Interviewer: What chemical problem does this site on the NHL repeat-containing protein from Rotaria pose?

Designer: It mixes strand backbone, which needs hydrogen-bond partners, with hydrophobic and charged side chains. Our 80-residue minibinder has to accommodate them all. Every structure, gain, loss and tie here is computed rather than measured.

Interviewer: The target sequence is: MDDRGFLYVTDWQGYQVRRWQVGETQGTVVAGGNESGNRLDQLNNPRKIFVDRDRSVYVSDWNNHRVMKWVEGAKEGIVVAGGNGIGDSLSQLSKPEGVVVDQLGTVYVADRLNHRIMRWLKGATEGQILVGGKGAGSEPDQLNEPIGLSFDRYGNLFVVDAYNHRVQKFEIY

The starting binder is: GRSPEFRLSAFFEDEDGDEQVEGVLTPEEDDDGNPYAVVEIFTADGRRRPFVMPLEDVDDFSPDSVDMQAVLEAFREFLS

The two are predicted to dock like this:
Amino acid sequence: MDDRGFLYVTDWQGYQVRRWQVGETQGTVVAGGNESGNRLDQLNNPRKIFVDRDRSVYVSDWNNHRVMKWVEGAKEGIVVAGGNGIGDSLSQLSKPEGVVVDQLGTVYVADRLNHRIMRWLKGATEGQILVGGKGAGSEPDQLNEPIGLSFDRYGNLFVVDAYNHRVQKFEIY
Amino acid sequence: GRSPEFRLSAFFEDEDGDEQVEGVLTPEEDDDGNPYAVVEIFTADGRRRPFVMPLEDVDDFSPDSVDMQAVLEAFREFLS
């Protein structure tokens, strides 16, 4: 097999994301790794990642209430969602978890403690509520501490609505 | 409390970027108390394949406790 492979580890102990490629015996820090904190070169309890085709790493920076993007080789990240303190305004996130990014660069994030899924169009200074944000609950338009996100091959978004013990499917327009 | 775990994400360049394979790396002990590590690979087709690796000590479990090249190869073999 001639393809190149990469293995990313979310290293919560080291407040970093490390990557191994074929033949590499030591991992390479690709995000964080400069102690715990809120500077652009730091992470604080990173939770989930998404890696795009350019090998940029998107990280839910859980204790900093932001999603960060590290372009490959960068020494610091860019805030792509949240990062305006904990809260429920459209520019804020509260303990973000799952992150997925589409081919247009739109960032989808499970905004766990606001019980909503947010999306940030590329370059936007605030997000849009895609689903939830109507208080914690189990009604079809409510969520309760969502944690997981994924796309299927048809572009549908699946949400792990953890505290309602269900997975919900949403068609994205 | 709970055994620490590390999330794994494998990406292979010859596949389009929408095929990231997720996994979990977890320390375990056998019935005799000997430590080992388990890599559980999750695929879109519903398969879960545990891959067992040597582990010297559960108390200092970290990403450096296992051979990550062997982990990466396990993901590659599972997909091929």

How do they meet?

Designer: The binder's first strand pairs with target R4, F6, Y8 and T10, while its helix covers target L7, V9 and W20. Each round is compared with the parent sequence, the best design so far.

Interviewer: Are the binder replacements A10->K and Q69->R together favourable or unfavourable?

Designer: Strongly unfavourable, as predicted. No reliable bound arrangement emerges. In the parent, strand residue A10 grazes target F6 and L7, and helix residue Q69 hydrogen-bonds to the backbone of target Q21, G23 and E24. Either long cation might fit poorly.

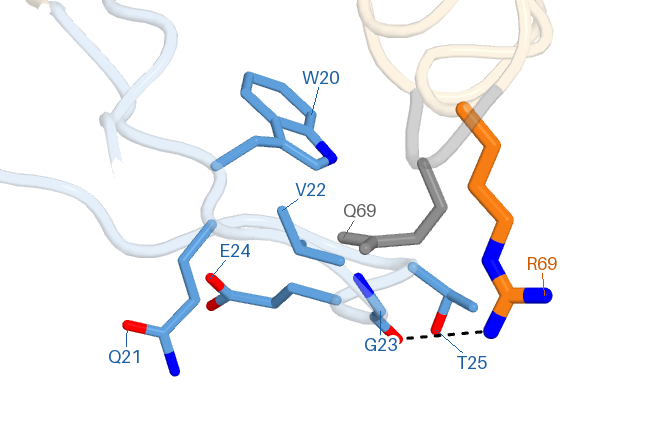
Q69->R near target Q21, G23 and E24, with the old side chain gray, the new one orange and target residues blue. In every panel, a dashed line is a polar contact in that particular model; the text counts only contacts that most of the models share.

Interviewer: Evaluate F6->A with Q69->L: better binder, worse or equivalent?

Designer: A worse binder, by prediction. The binder's F6 touches target V9, D11, W12 and Q13, whereas alanine reaches only W12. Leucine at 69 meets target W20 but cannot make glutamine's side-chain hydrogen bonds. Either loss could matter.

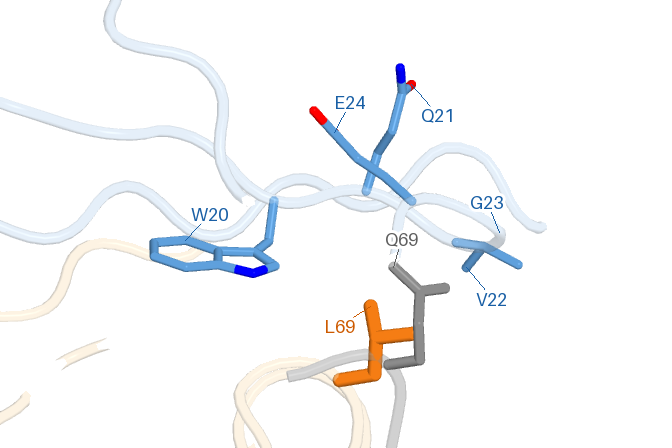
Q69->L beside target W20, Q21, G23 and E24.

Interviewer: Is F11->W with R76->F harmful or helpful to the complex?

Designer: Very harmful, in the model. Tryptophan keeps the backbone pairing with target F6 and adds packing against target F6, Y8 and V51. Helix position 76 trades target M1 for G5 and V22. However, binder F6 loses target D11, W12 and Q13, so the new packing may come at a cost further along the strand.

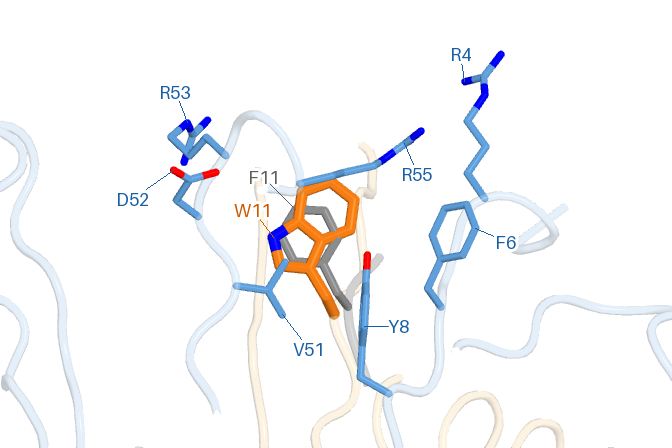
F11->W near target F6, Y8 and V51.

Interviewer: True or false: F75->L with R76->A would boost affinity.

Designer: False; predicted affinity falls sharply. The helix's F75 rests on target L7, which leucine hardly reaches, and alanine gives up R76's contact with target M1. Shrinking both probably leaves this end of the helix poorly supported.

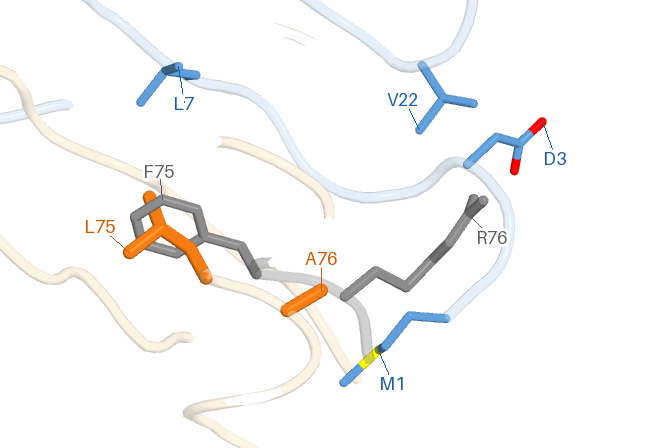
F75->L and R76->A near target M1, D3, L7 and V22.

Interviewer: Does binding survive E5->N intact?

Designer: Yes, it is predicted to stay about level. This loop residue hydrogen-bonds to target W12 through its backbone, which asparagine does equally well. The parent sequence keeps E5.

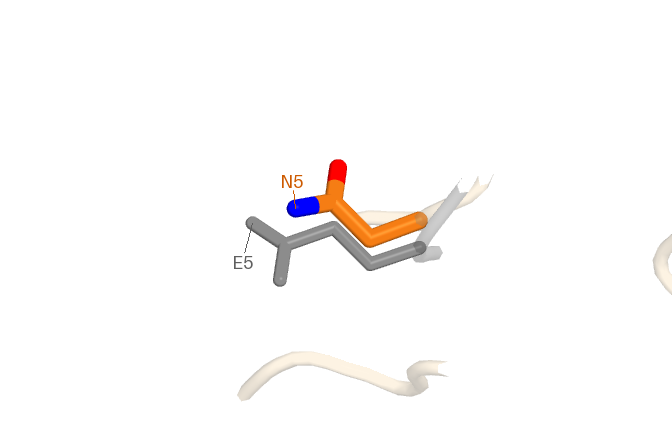
E5->N, with no target residue close enough to draw.

Interviewer: Say we introduce R7->L and F11->Y. Gain, loss or no real change?

Designer: A predicted gain, and both enter the parent sequence. Both strand positions keep their backbone pairing. Tyrosine adds packing against target Y8 and V51, plus a hydrogen bond to V51's backbone, which phenylalanine's ring cannot supply. Leucine removes a positive charge from beside target K48. Either could be responsible.

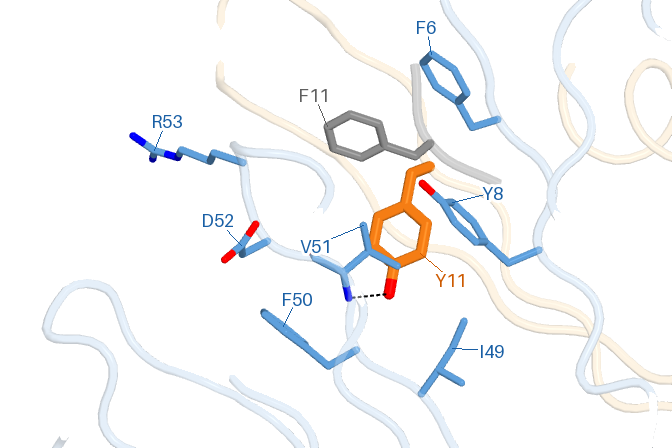
F11->Y near target F6, Y8 and V51.

Interviewer: Is L8->D with F61->L favourable or unfavourable?

Designer: Strongly unfavourable in the prediction. The binder's L8 lies against target V9, while aspartate only brushes target T10 and R47. Loop position 61 loses its backbone hydrogen bond to target Q13, and the binder shifts. A charge may suit that hydrophobic spot poorly, though this pair cannot isolate it.

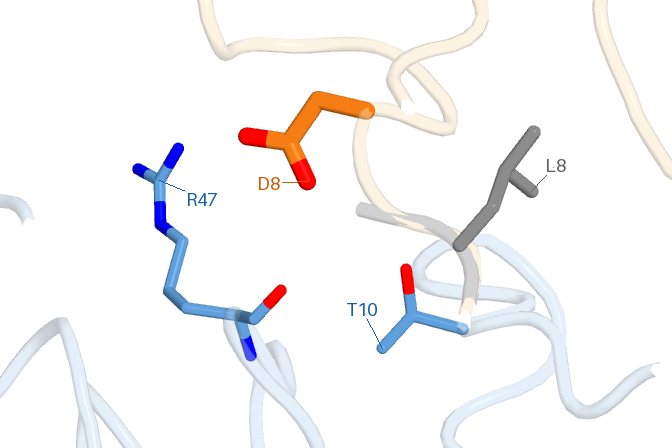
L8->D near target T10 and R47, with the parent superposed on the new pose.

Interviewer: How do you rate F6->W with L8->M: better, worse or equivalent?

Designer: Equivalent, as modelled, so neither is kept. Methionine preserves the contact with target V9. Tryptophan stays against target W12 and gains a backbone hydrogen bond there, but leaves target D11 and Q13. The binder shifts, with S9 pairing to target T10 instead of Y8, so new contacts may offset lost ones.

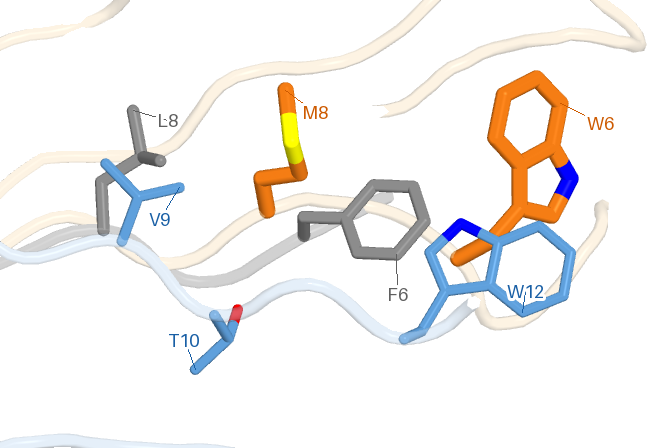
F6->W and L8->M near target V9, T10 and W12, with the parent superposed on the new pose.

Interviewer: Does S9->R harm or help the complex?

Designer: It is predicted to help, and joins the parent sequence. Like serine, arginine pairs with the backbone of target Y8 and touches target I49, but it also hydrogen-bonds to I49's backbone. Its reach probably explains the benefit. Nearby, binder Y11 switches its hydrogen bond from target V51 to D52, and binder L7 meets target R47.

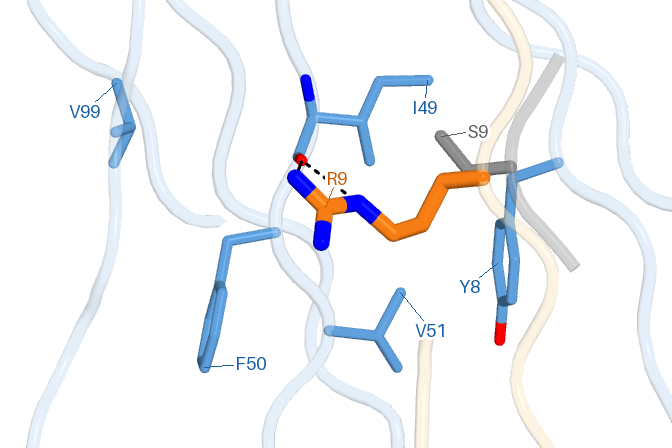
S9->R near target Y8, I49 and F50.

Interviewer: True or false: P63->Y would raise affinity.

Designer: False; computed affinity goes down. This loop proline sits on target V9 and D11. Tyrosine keeps V9 and reaches target R18 and W20, but binder E5 and F6 lose their hold on target W12. The larger ring seems to unsettle the neighbouring contacts.

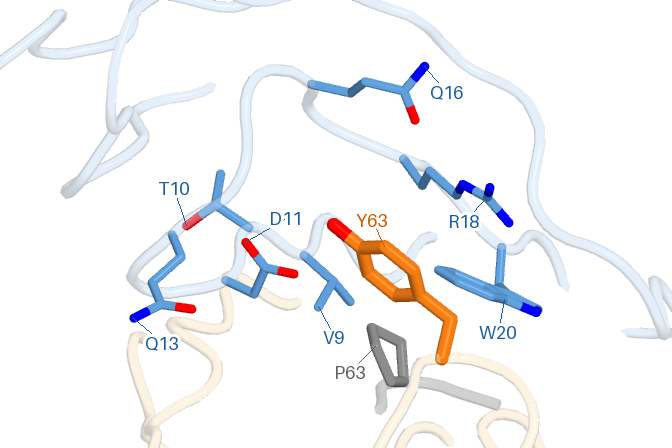
P63->Y near target V9, D11, R18 and W20.

Interviewer: Does binding hold up after L7->Q?

Designer: Yes, with little predicted change. Glutamine keeps the backbone pairing with target T10 and exchanges leucine's packing on target R47 for packing and a hydrogen bond with target K48. That looks like an even trade, and leucine stays.

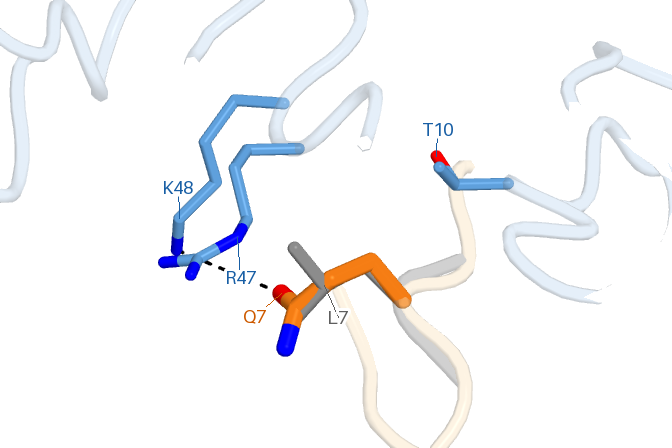
L7->Q near target T10, R47 and K48.

Interviewer: Suppose we make L8->Q. Gain, loss or no real change?

Designer: A large predicted loss. Glutamine only skims target V9, where leucine sits snugly. The binder shifts, its E5 and F6 lose target W12, and its R9 approaches the like charge of target K48. Considering aspartate and methionine too, I infer that position 8 needs a hydrophobic side chain.

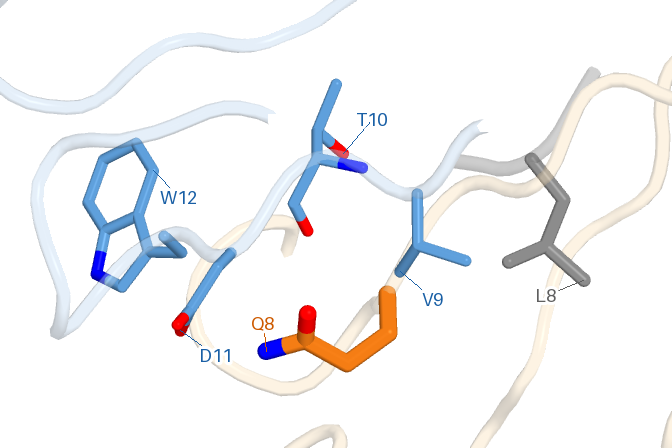
L8->Q near target V9, T10, D11 and W12, with the parent superposed on the new pose.

Interviewer: Would Y11->D with L72->I be favourable or unfavourable?

Designer: Unfavourable, the model says. Aspartate retains the backbone pairing but loses tyrosine's packing against target Y8, V51 and R55 and its hydrogen bond to target D52. On the helix, isoleucine trades target G5 and F6 for W20 and Q21. Binder E13 also loses its salt bridge to target R55. The blame cannot be divided.

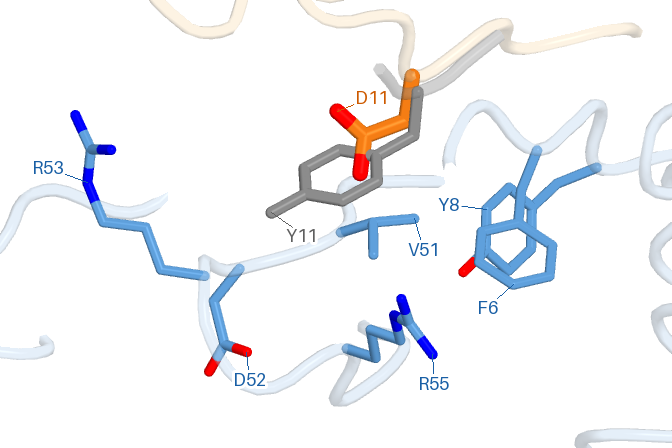
Y11->D near target Y8, V51, D52 and R55.

Interviewer: Evaluate F6->N with A10->F: better, worse or equivalent?

Designer: A much worse binder, by prediction. Asparagine holds none of phenylalanine's contacts with target D11, W12 and Q13. The new ring at 10 meets target L7 and V9, but the strand slips, with binder R9 pairing to target T10 instead of Y8. Lost anchoring or added bulk could cause that.

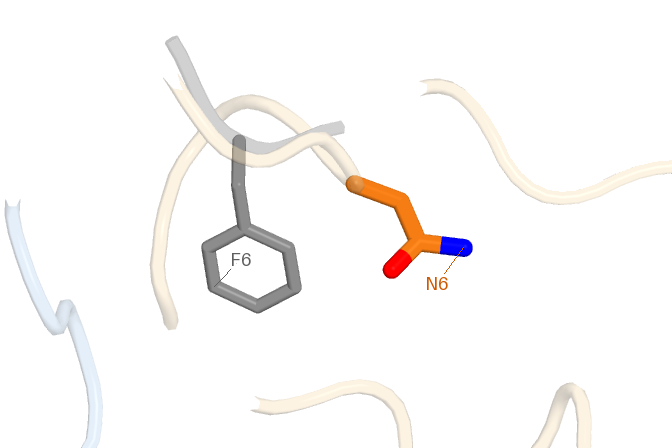
F6->N with the parent superposed on the new pose and no target residue close enough to draw.

Interviewer: Is L7->E harmful or helpful?

Designer: Very harmful, as computed. Position 7 loses its pairing with target T10 and its contact with target R47, and the shifted binder brings R9 near target K48. One might expect those target cations to welcome glutamate. Since glutamine is tolerated, the charge is suspect, but the contacts do not explain why.

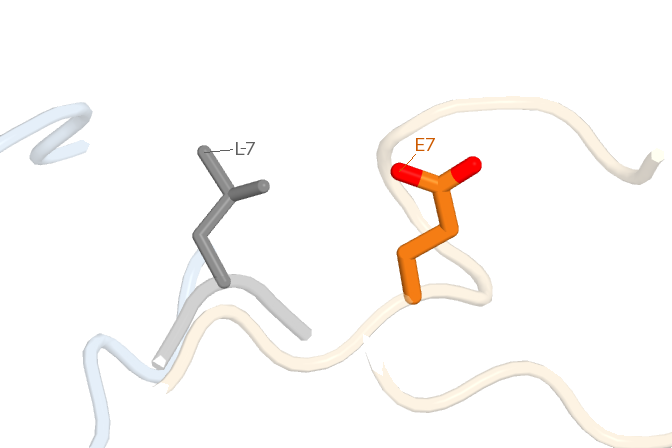
L7->E with the parent superposed on the new pose and no target residue close enough to draw.

Interviewer: True or false: D14->H with P63->D would boost affinity.

Designer: False; expected affinity drops. Strand position 14 has no lasting target contact either way. Aspartate at 63 forms a salt bridge with target R18, but gives up proline's packing and sits near negatively charged target D11. As with tyrosine, binder E5 loses target W12, which points tentatively to position 63.

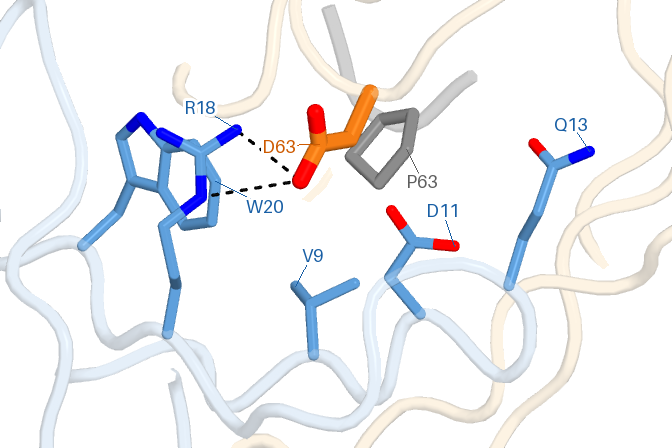
P63->D near target V9, D11 and R18.

Interviewer: Does binding survive P4->V intact?

Designer: Yes, essentially intact in the prediction. Valine only grazes target W12, where the loop proline rests, suggesting that this contact contributes little. The parent sequence is unchanged.

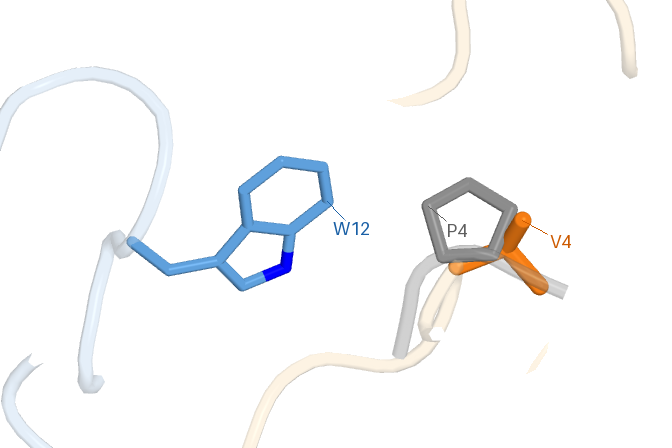
P4->V beside target W12.

Interviewer: Which design comes out best overall?

Designer: The one carrying R7->L, S9->R and F11->Y. It has a confidently modelled interface and is predicted to be far better than the start.

Its sequence is: GRSPEFLLRAYFEDEDGDEQVEGVLTPEEDDDGNPYAVVEIFTADGRRRPFVMPLEDVDDFSPDSVDMQAVLEAFREFLS

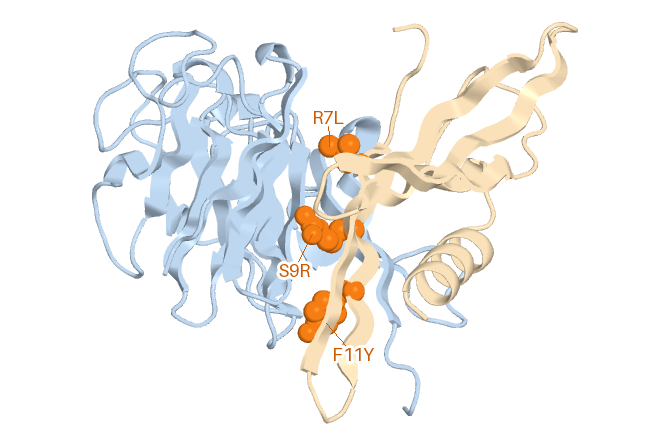
The final complex, with the target pale blue, the binder pale orange and side chains that differ from the start as orange spheres.

Interviewer: What does this target want from a binder?

Designer: The predictions favour a strand whose positions 7, 9, 11 and 13 pair with target T10, Y8, F6 and R4. Along it, they favour a hydrophobic residue at 8 against target V9, leucine or glutamine at 7, and arginine at 9 reaching the backbone of target I49. Paired replacements suggest, less firmly, an aromatic at 6 against target W12, a small residue at 10 and tyrosine at 11.

Beyond the strand, they favour proline at 63. The helix's M68, V71, L72 and F75 cover target L7, and Q69 bonds to the target backbone. These and R76 look worth keeping, though none is tested alone.

The predictions argue against polar residues at 8, glutamate at 7 and a bulky ring at 63. They also discourage adding a local contact at the expense of the strand pairing or the hold around target W12.